# Mutating a minibinder against a universal stress protein

The target, a universal stress protein from Streptomycetaceae: MPTTSARRPCPEQRVLVLVGFNGSPRGDRALAYAAGHAARTGADLLLLAADEDPALWPTHVRRRDQRVQALLRQAEAVLAGLDVRWRMQISDAAPSAALRDCARRCHADLIVVGASTARWRRLLSHRVGAALARDAPAPILVVP

The starting 75-residue minibinder: DLEDKLEDLLKNGEFNPRPENVPEWLRKRYPQPWVKLPGVEEDDPEFKDFDIYAQPAEEDGKPYAVLLITPKPKQ

Predicted structure:
Amino acid sequence: MPTTSARRPCPEQRVLVLVGFNGSPRGDRALAYAAGHAARTGADLLLLAADEDPALWPTHVRRRDQRVQALLRQAEAVLAGLDVRWRMQISDAAPSAALRDCARRCHADLIVVGASTARWRRLLSHRVGAALARDAPAPILVVP
Amino acid sequence: DLEDKLEDLLKNGEFNPRPENVPEWLRKRYPQPWVKLPGVEEDDPEFKDFDIYAQPAEEDGKPYAVLLITPKPKQ
Repeated sequence: MPTTSARRPCPEQRVLVLVGFNGSPRGDRALAYAAGHAARTGADLLLLAADEDPALWPTHVRRRDQRVQALLRQAEAVLAGLDVRWRMQISDAAPSAALRDCARRCHADLIVVGASTARWRRLLSHRVGAALARDAPAPILVVP
Repeated sequence: DLEDKLEDLLKNGEFNPRPENVPEWLRKRYPQPWVKLPGVEEDDPEFKDFDIYAQPAEEDGKPYAVLLITPKPKQ
């Protein structure tokens, strides 16, 4: 199973940083920022990879497995050399719902996403993006 | 608009927080300087229920601003 999140959840009450991760260059910057923050503050890092676009799904039946492995390799590369405790989870839900639900379930203290300010404004005016911001159990940090 | 405010902030390099405009929980959790972006709801009505804060950040010597978006307090 590609889920590496919790053979055993840490019993400590460490701060948890949740970062949305999709393997794009902007996503890599968001991950690097979140990881640097978590390393400096002693927080745990949880990467959440969620399905992005159902329209892309039908063209690649095995794309999910290949995407998960590519994301893990990319995460390992970005996090190389950082002293941070991290794990990754995969979600079938839409990205904003997945982030909100994961943040609630895992008691995230900060949610980090990569997006330009222009794109984030358009997403926020869309019902899905606005729902994430209004219902988020933690502040949302946008890395441009 | 919001992008113009961020560009001006980065160009001017002024992160001069006003403590009355930055909540104590934010300063304690993220001790780096924050600037609350004024006039956001006038420029972008979709943000009327939110406060937006900006913080300087750097990647490979290139500066940028990180945004923290949080709901306005409600009773």

The target site included strand residues Leu110 and Ile140 to Val142, helical residues such as Tyr33, His37, Trp120 and Leu124, and loop residues such as Val15 and Asp109. All structures and binding effects here are a prediction model's presumably reasonable guesses, not measurements.

Variant 1. Glu59→Tyr changed the binder's second strand. The starting design had no reliable docked position, so its contacts were unknown. With tyrosine introduced, the predicted complex was about as tight. Docking stayed uncertain, and the starting design remained the incumbent, the best so far.

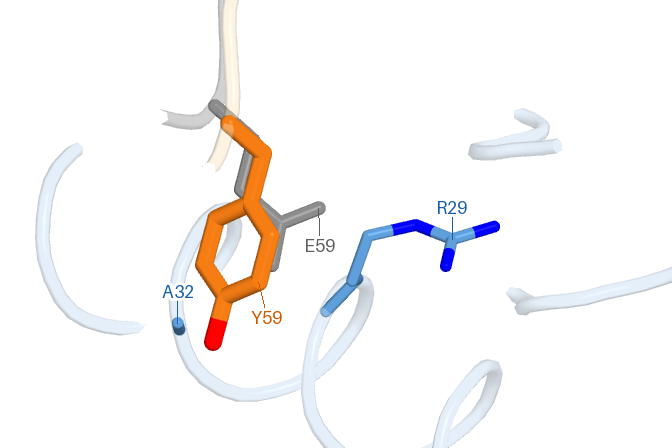
Glu59→Tyr near target Arg29 and Ala32, with the old side chain gray, the new one orange and target residues blue. These views use one predicted model apiece and draw its polar contacts as dashes; the discussion ignores those that don't recur across predictions.

Variant 2. Glu3→Arg + Leu6→Arg + Arg29→Glu altered charges in the binder's first and second helices, again without known contacts. Predicted binding deteriorated. No dependable complex emerged to explain why.

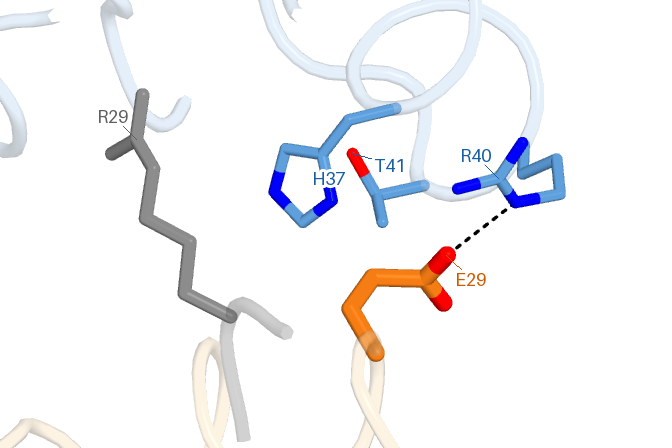
Arg29→Glu near target His37, Arg40 and Thr41, with the old binder laid onto the new pose.

Variant 3. Pro71→Met replaced a third-strand residue with no established partner. It appeared detrimental to modelled binding. Placement remained unresolved, leaving the cause unknown.

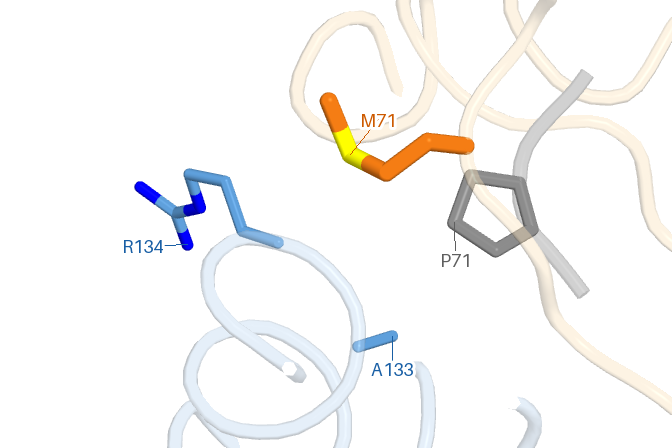
Pro71→Met near target Ala133 and Arg134.

Variant 4. Ile69→Phe put an aromatic ring on the same strand, still without known contacts. The model suggested that it greatly enhanced recognition, and this variant became the incumbent. The binder now docked clearly: Phe69 lay against target Trp120, Leu124 and Val142, and its backbone hydrogen-bonded to that of Ile140. The larger side chain probably filled a hydrophobic patch, anchoring the binder's strand alongside the target's.

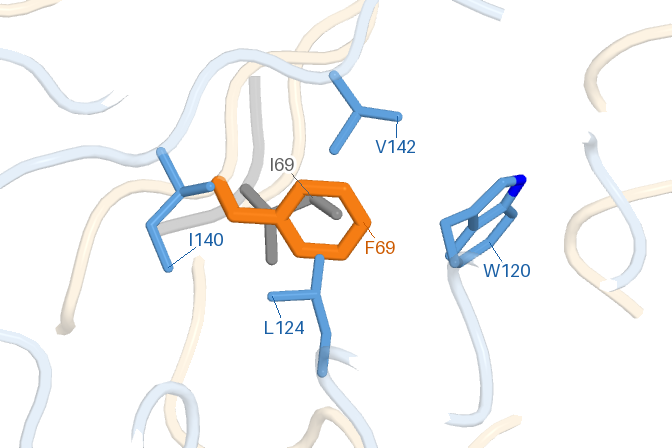
Ile69→Phe with target Trp120, Leu124, Ile140 and Val142.

Variant 5. Tyr64→Met removed a third-strand ring resting on target Arg29 and Pro144. If it were adopted, the model predicted, the target would be held far more weakly. Docking became uncertain, so the ring may have steadied this particular interface.

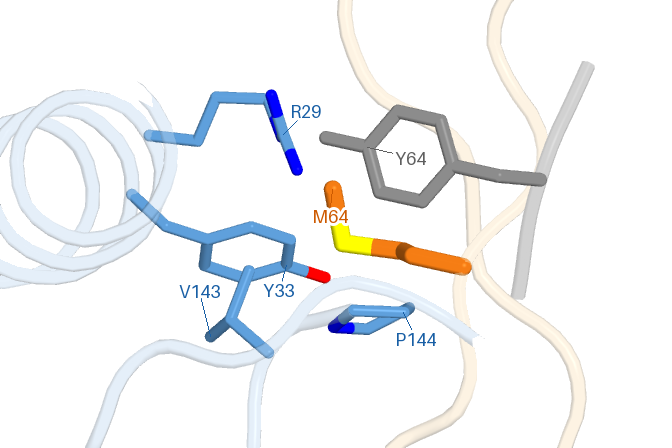
Tyr64→Met near target Arg29, Tyr33 and Pro144.

Variant 6. Arg29→His + Phe47→Tyr + Tyr64→Pro changed a helix residue grazing target Thr41, a loop residue against Trp120, Arg121 and Leu124, and the ring on Pro144. The combination was expected to lower affinity sharply. No clear placement survived. Proline may have distorted the strand, although its effect was not isolated.

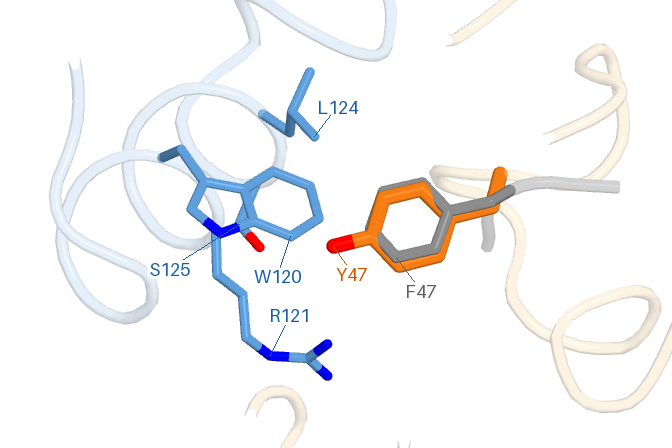
Phe47→Tyr near target Trp120, Arg121 and Leu124.

Variant 7. Leu26→His altered a second-helix residue with no lasting target contact. With histidine introduced, the predicted complex was much weaker. It lost its defined arrangement, which the direct contacts did not explain.

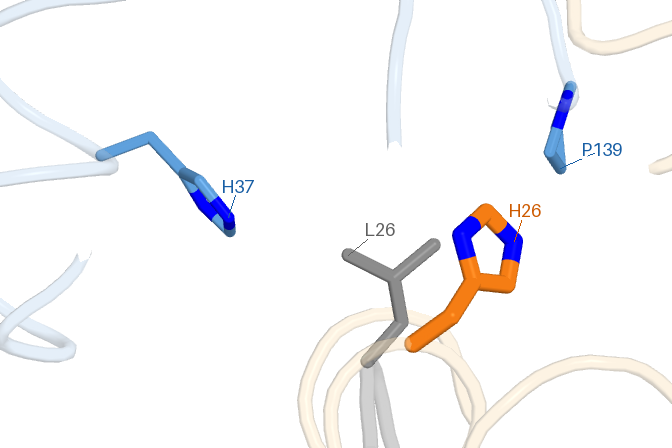
Leu26→His near target His37 and Pro139.

Variant 8. Arg29→His + Tyr64→Met + Leu68→Met replaced residues that, respectively, brushed target Thr41, rested on Arg29 and Pro144, and touched Leu141. Computed binding deteriorated. His29 met target His37 and Met68 added Leu110, while Met64 kept only Pro144. Gaining neighbors evidently did not guarantee a better fit.

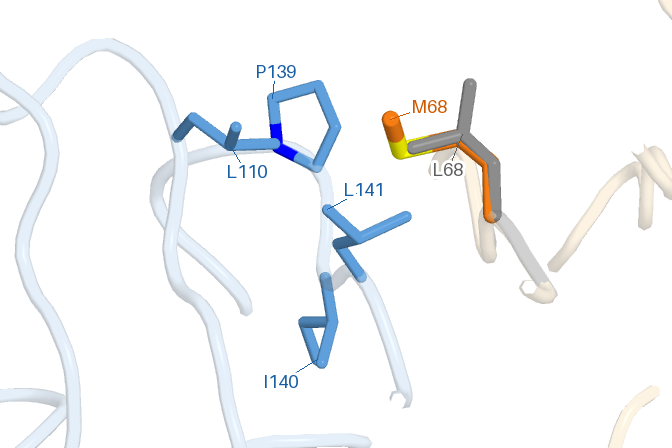
Leu68→Met with target Leu110 and Leu141.

Variant 9. Glu46→Gln + Val66→Tyr + Phe69→Val changed a loop residue salt-bridged to target Arg121, a strand residue against Tyr33 and Leu141, and the ring beside Leu124. Together they appeared highly detrimental to predicted binding. The binder no longer docked reliably, plausibly because valine, like the original isoleucine, could not cover the ring's patch, though the other mutations may have contributed.

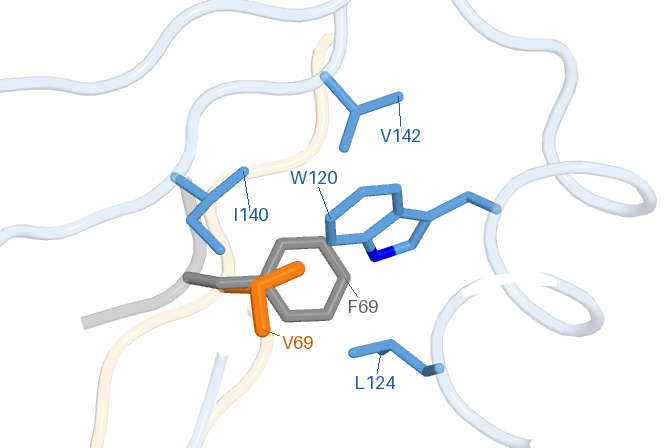
Phe69→Val near target Trp120, Leu124 and Val142.

Variant 10. Leu68→Ile reshaped a third-strand side chain touching target Leu141. The model suggested that this hindered recognition. Ile68 kept that contact and added target Pro139, so lost partners were no explanation. Branching nearer the backbone may have fitted less comfortably.

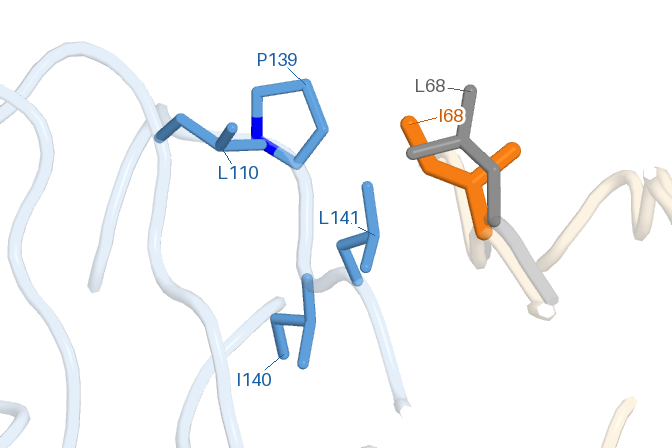
Leu68→Ile with target Pro139 and Leu141.

Variant 11. Glu3→Asp + Gln55→Met + Leu67→Phe altered, respectively, a salt bridge to target Arg121, a hydrogen bond to Tyr33, and a strand residue that touched Trp120 and paired with the Val142 backbone. With these adopted, the target was predicted to be held much more weakly. Docking was unresolved, perhaps through lost polar bonds or crowding by the new ring.

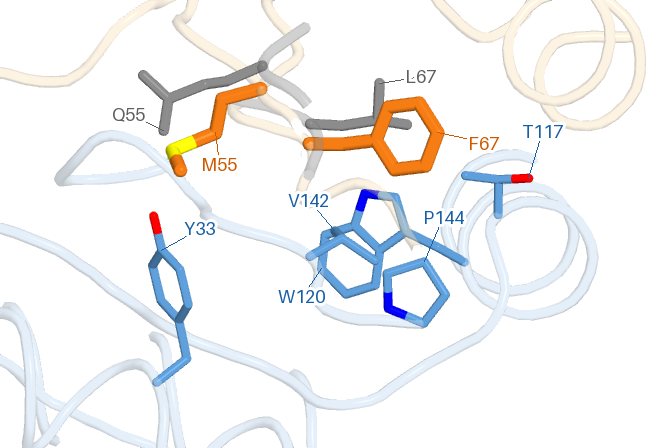
Leu67→Phe and Gln55→Met near target Tyr33, Trp120 and Val142.

Variant 12. Leu2→Ile + Trp25→Arg + Arg29→Phe changed both helices. Leu2 had touched target Trp120, Trp25 had no consistent partner, and binder Arg29 only grazed Thr41. The set was expected to raise affinity and was carried forward. Ile2 kept its contact, while Arg25 touched target Val15, hydrogen-bonded to the Arg14 backbone and formed a salt bridge with Asp109. Phe29 settled among target Val17, His37, Ala38 and Leu110, and binder Leu26 joined the interface. The second helix probably supplied another anchor, outweighing polar bonds lost elsewhere.

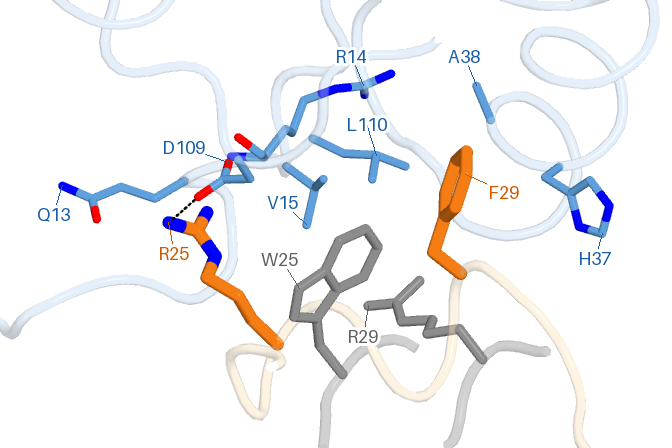
Arg29→Phe and Trp25→Arg with target Val15, His37, Asp109 and Leu110.

Variant 13. Glu3→Gln + Leu26→Glu + Glu59→Pro replaced the acids bridging to target Arg121 and Arg29, and the leucine against Val15, Asp109 and Leu110. Once they were introduced, the modelled complex was far weaker. Both bridges vanished, Glu26 touched only target Pro139, and binder Arg25 and Phe29 lost contacts. Repulsion between Glu26 and target Asp109 may have displaced the helix.

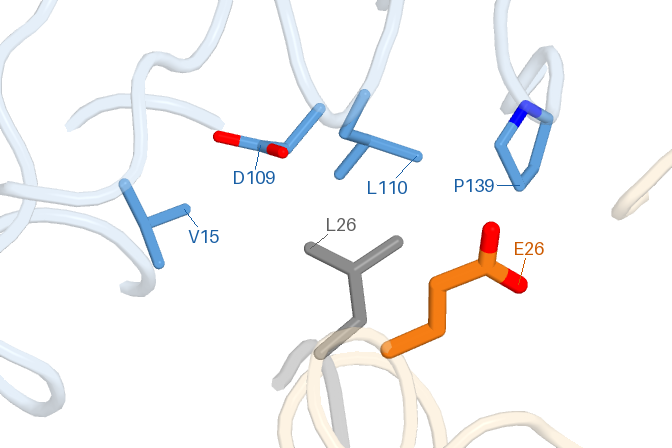
Leu26→Glu near target Val15, Asp109, Leu110 and Pro139.

Variant 14. Leu9→Ala + Tyr30→Leu + Glu59→Val changed a helix residue without a stable partner, a loop residue on target Leu110, and the acid paired with target Arg29. Predicted binding improved, making this the incumbent. The binder shifted: Leu30 met target Leu141, Val59 lay against Arg29 and Pro144, and binder Leu6 reached Trp120. Ala9 stayed unengaged and binder Glu46 lost its salt bridge. Better nonpolar packing may have compensated for the lost charge pairs.

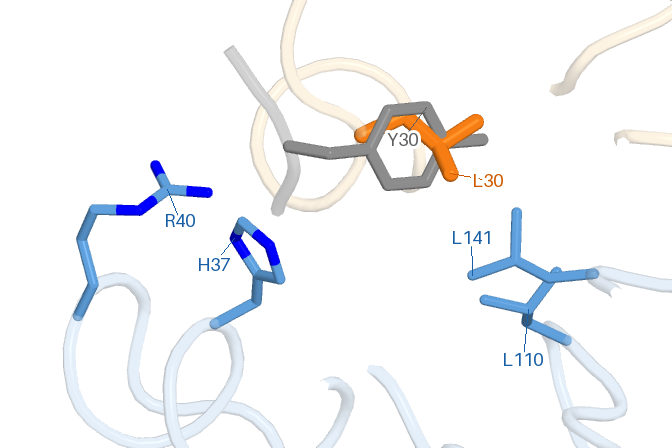
Tyr30→Leu with target His37, Leu110 and Leu141.

Variant 15. Pro31→Asn + Tyr64→Met + Val66→Asn replaced residues lying, respectively, on target His37, on Thr117 and Pro144, and on Tyr33 and Leu141. They appeared inconsequential for computed binding and were not kept. Asn31 disengaged, Met64 retained Pro144, and Asn66 made only glancing contacts. A regained hydrogen bond from binder Gln55 to target Tyr33 may have compensated, or the anchored helix may have made Tyr64 less necessary.

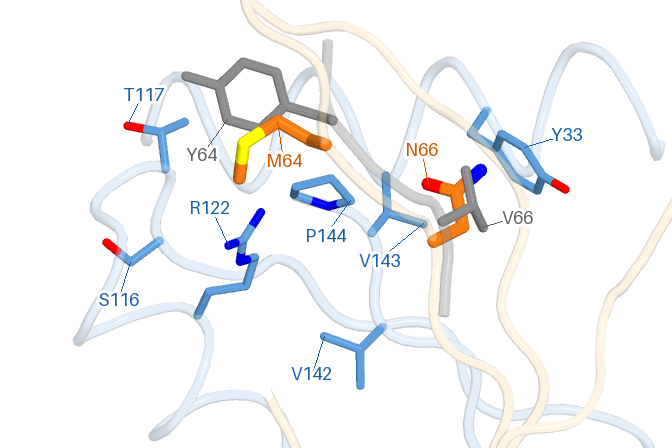
Val66→Asn and Tyr64→Met near target Tyr33, Thr117 and Pro144.

Variant 16. Leu26→Val + Ala57→Val + Val59→Glu changed the leucine on target Asp109, Leu110 and Pro139, an alanine skimming Pro144, and the valine on Arg29 and Pro144. The model suggested that they hindered recognition. Val26 lost Pro139, Val57 gained nothing, and Glu59 restored the bridge to target Arg29. That charge pair apparently could not offset the reduced packing.

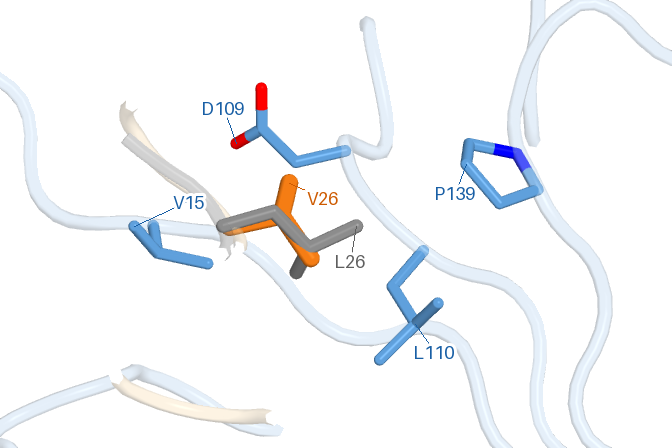
Leu26→Val near target Asp109, Leu110 and Pro139.

Variant 17. Leu30→Glu + Phe47→Trp + Phe69→Lys replaced the leucine on target Leu141, a ring brushing Leu124, and the ring against Leu124 and Val142. Were they adopted, the target would be held far more weakly, according to the prediction. Reliable docking disappeared, plausibly because burying charges against nonpolar surfaces is costly.

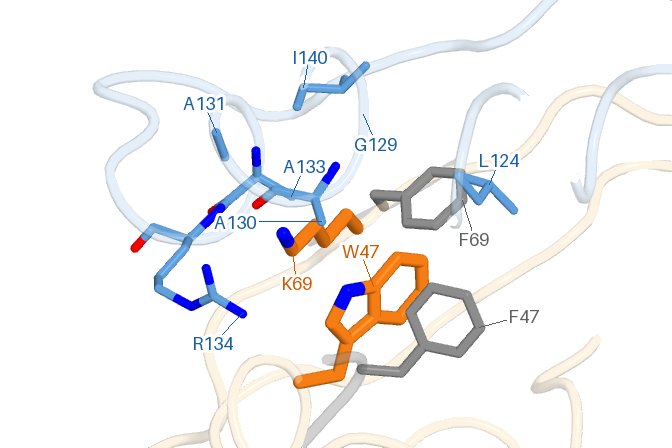
Phe69→Lys and Phe47→Trp near target Leu124, Ala133 and Ile140, with the variant laid onto the earlier pose.

Variant 18. Pro38→Glu altered a binder loop residue with no persistent target contact. It was expected to leave affinity essentially intact, and the incumbent stayed. Glu38 found no partner either, probably because it lay outside the interface.

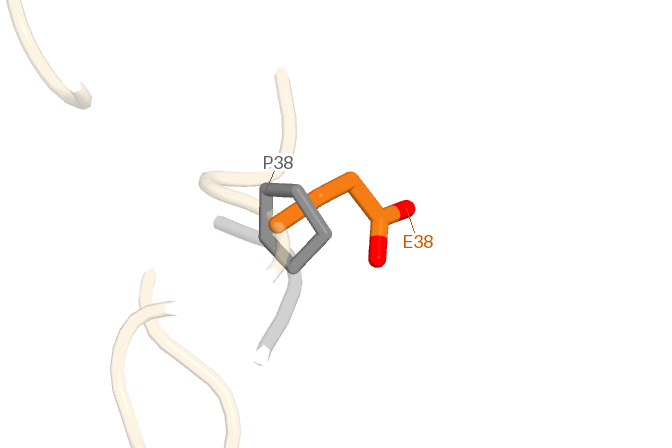
Pro38→Glu, with no target residue close enough to draw.

The best design was variant 14, predicted to bind far better than the start. It carried Leu2→Ile + Leu9→Ala + Trp25→Arg + Arg29→Phe + Tyr30→Leu + Glu59→Val + Ile69→Phe.

Its sequence: DIEDKLEDALKNGEFNPRPENVPERLRKFLPQPWVKLPGVEEDDPEFKDFDIYAQPAEVDGKPYAVLLFTPKPKQ

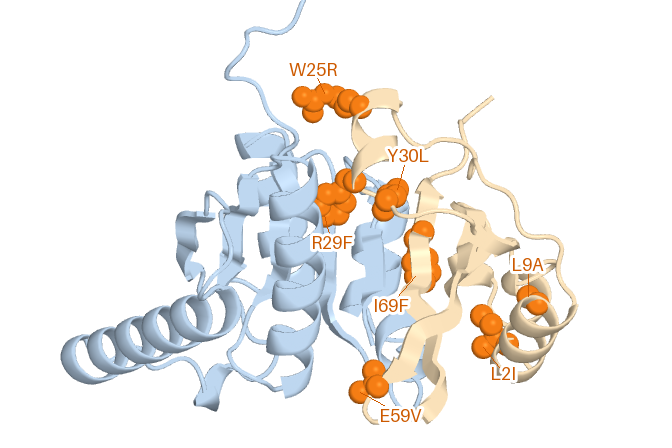
The final complex, with the target pale blue, the binder pale orange and side chains that differ from the start as orange spheres.

The predictions favored a binder strand whose positions 67 and 69 paired with the backbone of target Val142 and Ile140. Phenylalanine at 69, against target Leu124 and Val142, was the only gain traced to a single mutation, and leucine suited position 68 better than isoleucine. They also favored a helix presenting positively charged Arg25 to target Asp109, nonpolar Leu26 to Leu110 and Pro139, and aromatic Phe29 to the patch around His37. Nonpolar Leu30 and Val59 extended the packing to target Leu141 and Pro144, though these and the helix mutations arrived in groups.

Variants with charges at binder positions 26, 30 or 69, smaller side chains at 26 or 69, or new prolines in strands all fared worse, always alongside other mutations. Histidine at 26 was disfavored on its own. Overall, the predictions rewarded well-fitted hydrophobic side chains around the paired strand more consistently than additional contacts or salt bridges.